# Nanobody substitutions at the surface of CutA

The target is the divalent-cation tolerance protein CutA: MSQYMMIVTTTARMQDASRIAERLVEQHLAGCVQIAGPMLSTYRWENEIQRSEEYMVIIKSRADLYEQVETAIKEIHPYEVPEIVGINVEAGSNEYLGWLAGELRKEQM

The starting nanobody, numbered sequentially rather than by an antibody scheme, is: QVQLVETGGGLVQPGGSLRLSCTASGYTFKESVRNWVRQAPGKGLEWLSGINGSGGYIYYVDSVKGRFTISRDNAKNTLYLQMNSLQPDDTAVYFCARGAHTKGDIERFKYWGQGTQVTVSS

A model of the two together, with the target as the first chain:
Amino acid sequence: MSQYMMIVTTTARMQDASRIAERLVEQHLAGCVQIAGPMLSTYRWENEIQRSEEYMVIIKSRADLYEQVETAIKEIHPYEVPEIVGINVEAGSNEYLGWLAGELRKEQM
Amino acid sequence: QVQLVETGGGLVQPGGSLRLSCTASGYTFKESVRNWVRQAPGKGLEWLSGINGSGGYIYYVDSVKGRFTISRDNAKNTLYLQMNSLQPDDTAVYFCARGAHTKGDIERFKYWGQGTQVTVSS
Repeated sequence: MSQYMMIVTTTARMQDASRIAERLVEQHLAGCVQIAGPMLSTYRWENEIQRSEEYMVIIKSRADLYEQVETAIKEIHPYEVPEIVGINVEAGSNEYLGWLAGELRKEQM
Repeated sequence: QVQLVETGGGLVQPGGSLRLSCTASGYTFKESVRNWVRQAPGKGLEWLSGINGSGGYIYYVDSVKGRFTISRDNAKNTLYLQMNSLQPDDTAVYFCARGAHTKGDIERFKYWGQGTQVTVSS
């Protein structure tokens, strides 16, 4: 029934990544948020190739919360078209997932 | 064709206030990230402030924090900069610009207005 999800977004600055992480944990939309970087991104934006350093924001949440997580990110994200993608968790330890479930908003069944 | 037009510049005494407006026309992405940039006489471009589509993310450079306020009216496709406590070193041409994000990466701003002159002088 419950399906957990890693949700990923990126920012140009650590402080923007931290702001997103704090917001999601405070709102119980994520149990844990990890920030990795810097990393080098290459992408096309408005018909030009861009290269920049970014920080990856890895959000541990639940699939039914994805839309709420996306909405919360978009409200405070500095980008016009932020990368926000979800990856289903196929497996995880019972102890970790039990902790994660306890930190998240209640599921509607 | 995208156009950005700044208005509201002028001559003001030190300590005075001005409100700049930037109206966008000719594009459909109403929630684009918007920015204010200035160029003082003989100086380079300085990114002052940015605001995301929702208004939930706002940036100010330290030199204008507390004195300038960015805002937007998405229904009118207009960006504003309220400037208070103006000082002579705020004298510059002020541009609005649209770009990839709000953090002051001027190299990625694709659309620029022609600018409006602000002069702070007694």

All structures and changes in binding described here are computed predictions, and none has been checked by measurement.

## The binder loops around target Y43, W45 and E80

The first design combines E31N in CDR1 with G99N, T102R and K103V in CDR3, and in the model it appears better at binding CutA. Binder T102 only grazes target P78, whereas R102 lies against target Y43 and Y79 and forms salt bridges with E54 and E83. Arginine suits such a patch because its flat, positive tip can meet both rings and acids. Binder V103 rests on target A12 and Y79, replacing a lysine beside the like-charged target R13. Either change could help, though neither is tested alone. This design becomes the parent sequence, on which further substitutions are made.

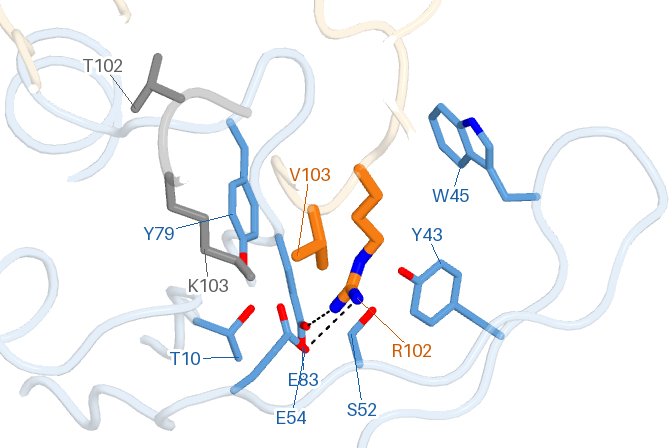
T102R and K103V are shown near target Y43, E54, Y79 and E83, with old side chains gray, new ones orange and target residues blue. Each close-up shows one of several predicted models, with close polar atoms joined by dashes; the discussion ignores those that don't recur across predictions.

The variant with S32H in CDR1 and Y59F in CDR2 shows reduced predicted binding, so the parent sequence stays. Binder H32 makes fuller contact with target E80 than serine does. However, binder A100 and H101 lose their hydrogen bonds to target W45 and Y43, which may outweigh that gain.

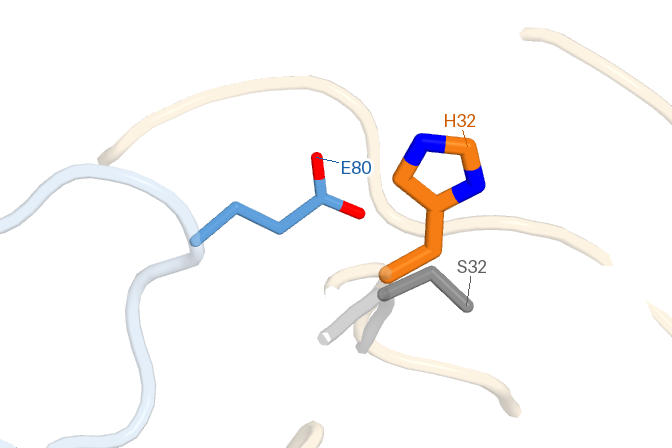
S32H is shown beside target E80.

Together, N31D, G56A, N99K and H101Y are predicted to be very harmful to binding. In the parent sequence, H101 hydrogen-bonds to target Y43 and sits against W45 and Q50, while the other three positions hardly meet CutA. A larger ring may fit poorly at 101, but the model cannot place this variant reliably, so the cause is open.

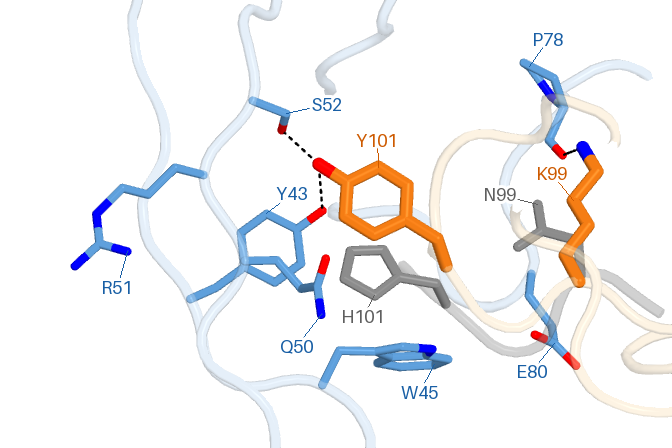
H101Y and N99K are shown with target Y43, W45, Q50 and E80.

Bearing A100G and H101R, the binder is expected to bind less strongly, and both substitutions are set aside. Binder G100 keeps the backbone hydrogen bond to target W45. Binder R101 gains a salt bridge to target E54 and a backbone hydrogen bond to E80, while binder R102 loses its own bridge to E54. These contacts do not clearly explain the decline, although glycine's flexibility could carry a cost.

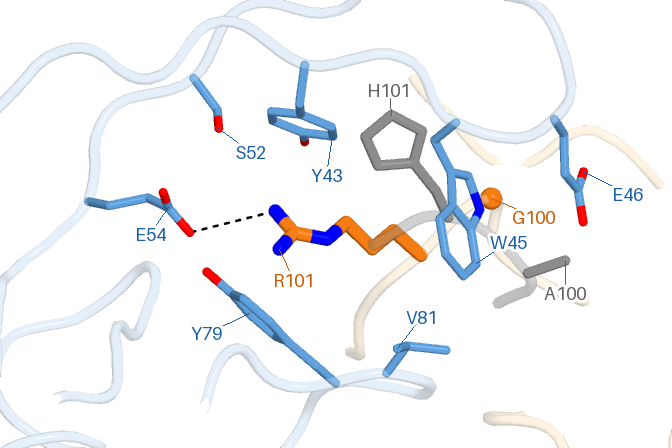
A100G and H101R are shown among target Y43, W45, E54 and Y79.

In the model, the CDR3 substitutions V103E and R108T appear to weaken binding. Binder E103 retains valine's contact with target Y79 but loses A12, and binder T108 gives up arginine's hydrogen bond to the backbone of target R51. Either a charge on a nonpolar patch or the shorter reach of threonine could be responsible.

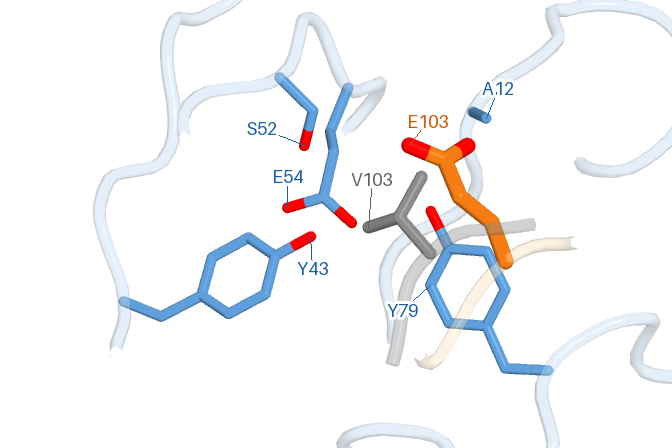
V103E is shown with target A12, E54 and Y79.

## Binder position 98 and target E80

The variant carrying R98N and R102F in CDR3 shows greatly reduced predicted binding and has no dependable bound structure. It removes two positive charges that pair with target acids: binder R98 with E80, and binder R102 with E54 and E83. Neither neutral replacement can form a salt bridge, a plausible reason for the drop.

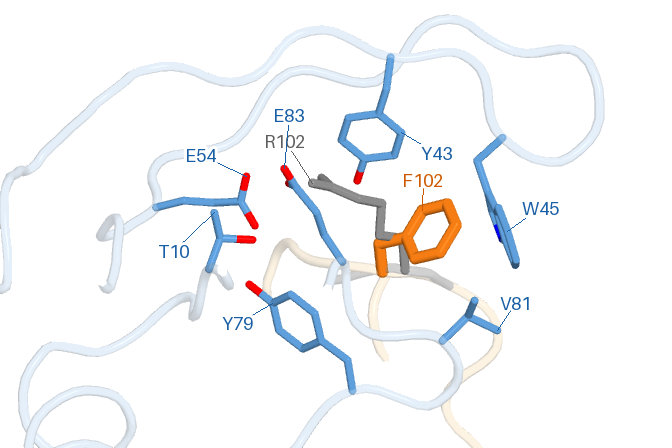
R102F is shown near target Y43, E54, Y79 and E83.

For modelled binding, V33K in CDR1 with R98G is very harmful. Both original residues engage target E80, the valine through packing and a backbone hydrogen bond, the arginine through charge. Lysine might seem a natural partner for that acid, but the model finds no convincing arrangement for this design.

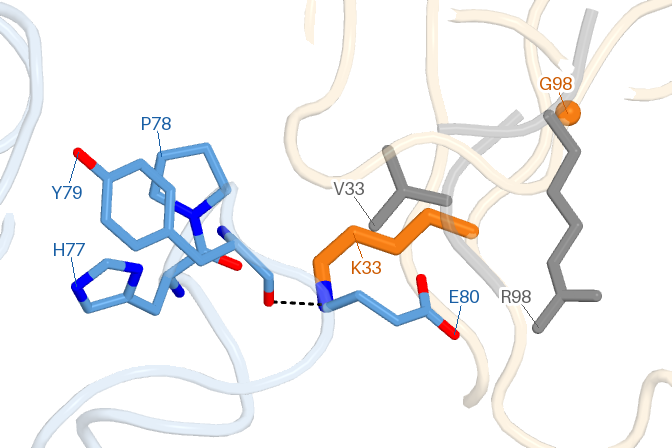
V33K and R98G are shown beside the target loop from H77 to E80.

With S32L, Y57K, R98L and A100E, the binder is expected to bind far less strongly, and its placement is uncertain. Besides losing the arginine that pairs with target E80, it loses the CDR2 tyrosine that covers target I76 and P78 and hydrogen-bonds to R13. Lysine there could repel target R13, though the effects of the four substitutions cannot be separated.

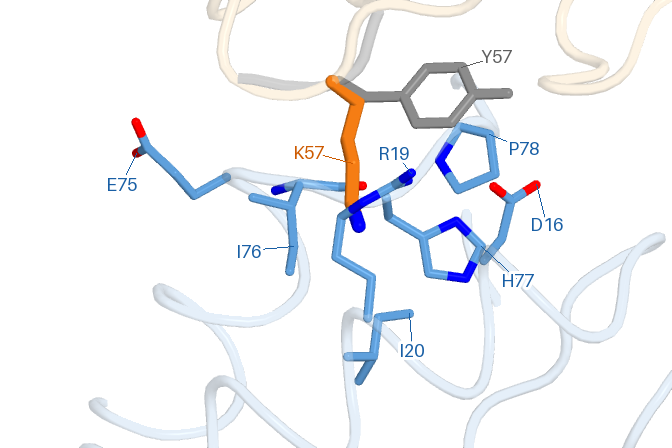
Y57K is overlaid on the parent complex near target D16, I76 and P78.

The combination S32N, V33K, R98K and G104V appears to leave the binder much worse in the model, with no trustworthy complex to inspect. Keeping a positive charge at binder position 98 is therefore not enough in this setting. Arginine's shape may matter, but so may the loss of binder V33 against target E80, or of backbone freedom at binder G104.

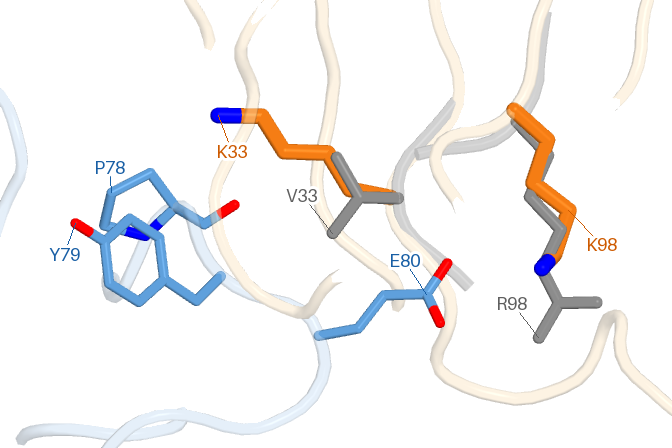
V33K and R98K are overlaid on the parent complex beside target P78, Y79 and E80.

## Along the target stretch from E75 to E80

The S32F and Y59S variant shows reduced computed binding. Binder F32 leans on target E80, and binder R98 gains a salt bridge to target E46. Against that, binder H101 no longer packs against target Y43, and binder R108 loses its hydrogen bond to target R51. As with histidine, a ring at position 32 adds local contact in a design that loses some CDR3 contacts.

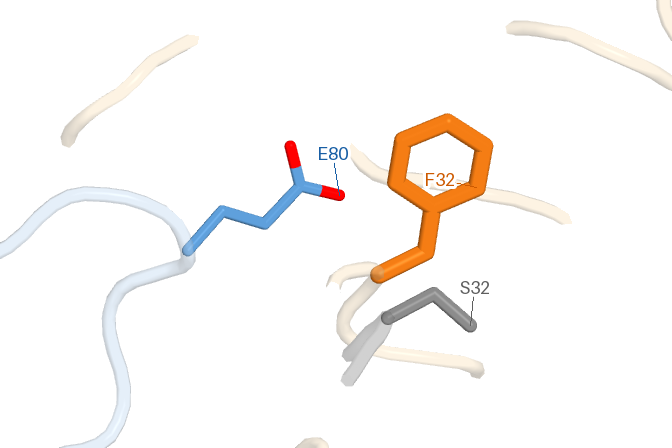
S32F is shown next to target E80.

Pairing N52Y in CDR2 with V103I is predicted to harm binding severely. Binder N52 hydrogen-bonds to the target backbone at E75 and H77, a job that suits a small amide better than a bulky ring. Isoleucine is a milder change to the valine on target A12 and Y79. Suspicion thus falls on N52Y, but no reliable structure confirms it.

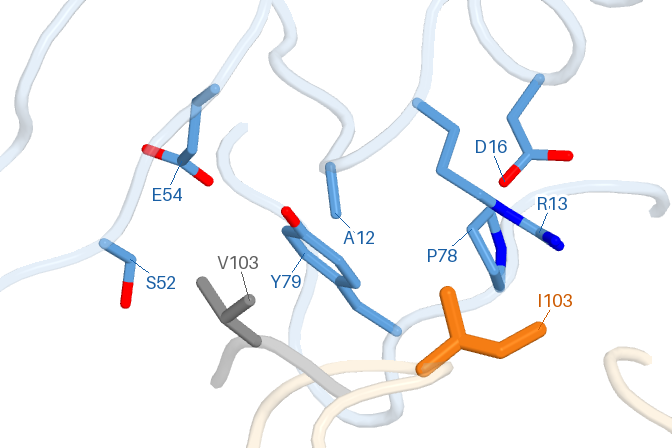
V103I is overlaid on the parent complex near target A12, P78 and Y79.

## CDR3 and CDR1 beside target E54 and E80

Bearing N99G and R102P, the binder is expected to hold CutA less strongly. Binder position 99 only brushes target E80 either way. Binder P102 touches target A12 but gives up arginine's aromatic contacts and salt bridges, and binder A100 loses its hydrogen bond to target W45. The missing charge and proline's constrained backbone are both plausible causes.

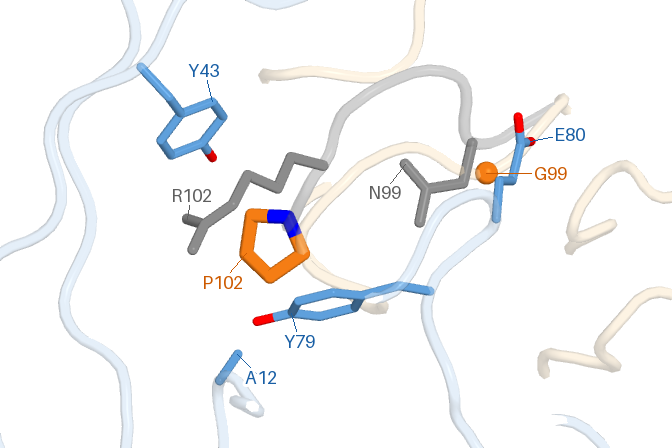
R102P and N99G are shown near target A12, Y43, Y79 and E80, with the parent binder overlaid on the new complex.

In the model, N99G with H101R appears to make the binder better at binding CutA. Binder G99 takes over from A100 in hydrogen-bonding to target W45. Binder R101 keeps histidine's contacts with target Y43 and W45, and adds packing on Y79, a salt bridge to E54 and a backbone hydrogen bond to E80. Binder R102 gives up target Y43 and E54 and meets A12, while binder V103 gains a backbone hydrogen bond to target P78.

Each substitution has already appeared in a poorer design with a different partner, so its worth must be judged alongside its neighbours in the loop. This design becomes the parent sequence.

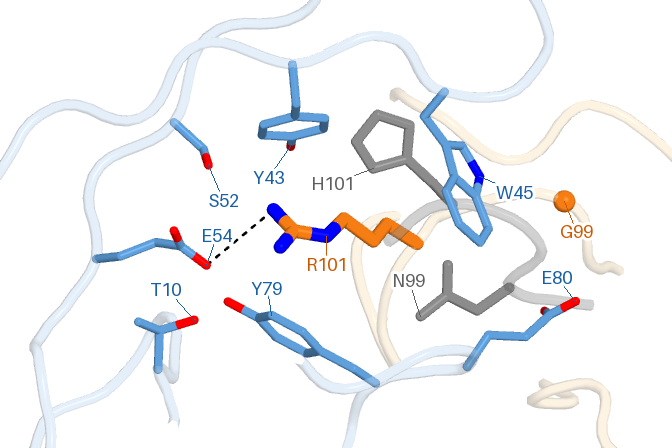
H101R and N99G are shown among target Y43, W45, E54, Y79 and E80.

The CDR1 variant with S32K and R34M shows improved predicted binding and becomes the parent sequence in turn. Binder K32 lies against target E80, which serine scarcely reaches. Unlike histidine or phenylalanine, lysine reliably brings a complementary charge, although no salt bridge is seen. Binder position 34 has no stable target contact before or after, but an indirect contribution from methionine remains possible.

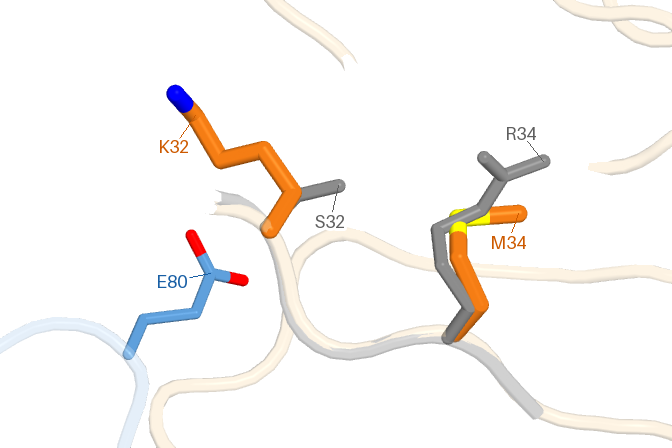
S32K and R34M are shown with target E80.

## Backbone contacts and the target's aromatic patch

For predicted binding, the set N52L, R98P, G99P and Y111W is very harmful, and no clear binding mode emerges. Leucine cannot reproduce the hydrogen bonds from binder N52 to target E75 and H77. Consecutive prolines may also distort CDR3 where binder G99 bonds to target W45. Binder R98 and Y111 touch CutA only lightly in this parent sequence.

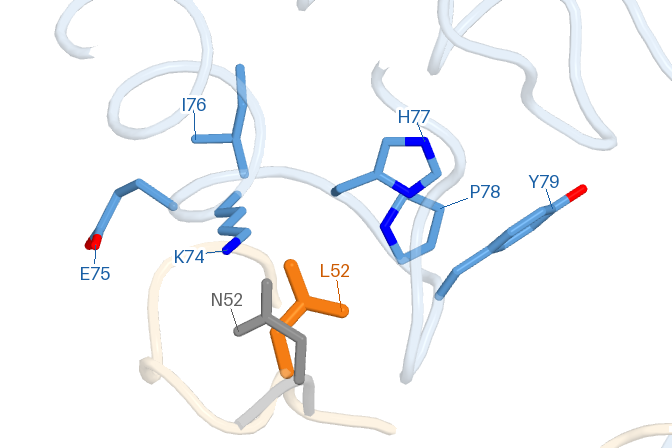
N52L is overlaid on the parent complex beside target E75, I76 and H77.

Carrying V33A, G53Y, R102D and V103Y, the binder is expected to bind far less strongly, and the model cannot settle its position. Aspartate might relieve the like-charge pairing of binder R102 with target R13, but it is probably too short to preserve packing on target A12 and Y79. Tyrosine could also crowd the place where binder V103 meets target P78.

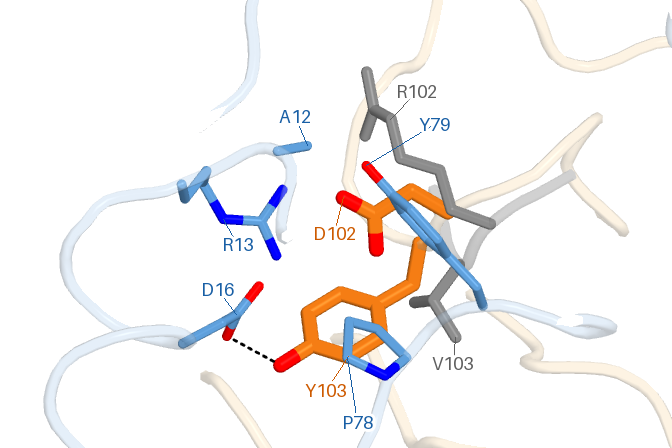
R102D and V103Y are shown near target A12, R13, P78 and Y79.

In the model, R101F with Y111S appears to leave binding much worse, without a credible bound arrangement. Phenylalanine could in principle pack among target Y43, W45 and Y79, but its side chain can neither hydrogen-bond to Y43 nor pair with E54. Since binder Y111 merely skims target E46, R101F is the likelier cause. The parent sequence is retained.

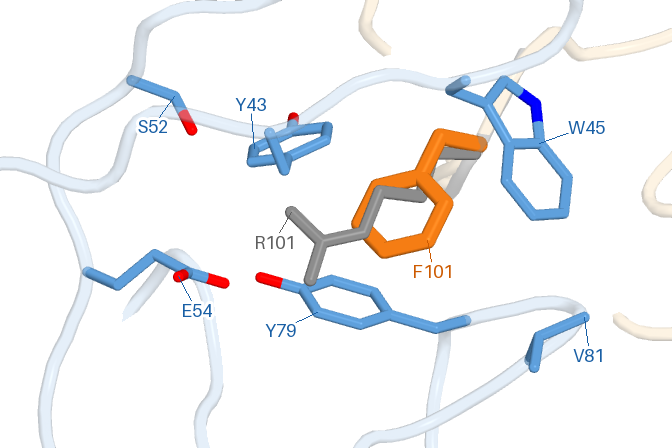
R101F is shown among target Y43, W45, E54 and Y79.

## The interface as a whole

The best design of the series carries E31N, S32K, R34M, H101R, T102R and K103V, with position 99 back at glycine. Its predicted binding is far better than that of the start, and its interface is modelled with moderate confidence.

Its sequence is: QVQLVETGGGLVQPGGSLRLSCTASGYTFKNKVMNWVRQAPGKGLEWLSGINGSGGYIYYVDSVKGRFTISRDNAKNTLYLQMNSLQPDDTAVYFCARGARRVGDIERFKYWGQGTQVTVSS

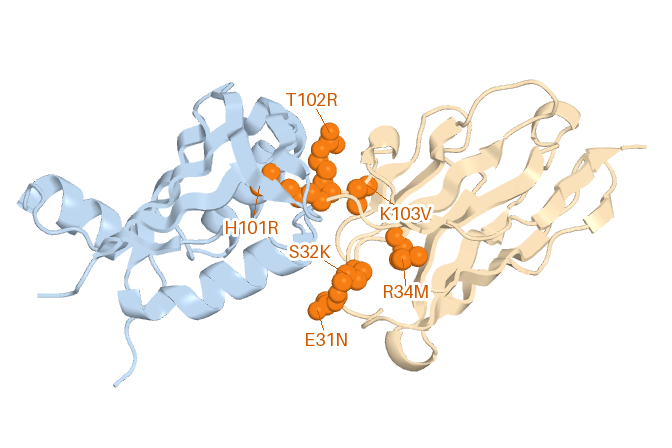
The whole complex is shown with CutA pale blue, the binder pale orange and the side chains that differ from the start as orange spheres.

The predictions favor a binder that meets CutA's rings and acids with long, positive side chains. Binder R101 engages target Y43, W45, Y79 and E54, supported by glycine at 99, arginine at 102 and a compact valine at 103. Beside target E80, they favor binder K32 and V33. In CDR2, they favor keeping the small amide of N52 for the target backbone and the ring of Y57 over target I76 and P78. Binder R98 also seems worth keeping despite its light final contacts, since every design that replaces it fares much worse.

The predictions disfavor designs with acids or prolines in binder positions 98 to 103, phenylalanine or tyrosine at 101 to 103, lysine at 33, or bulky hydrophobic residues at 52. Because every design changes several residues at once, these preferences are inferences from combinations.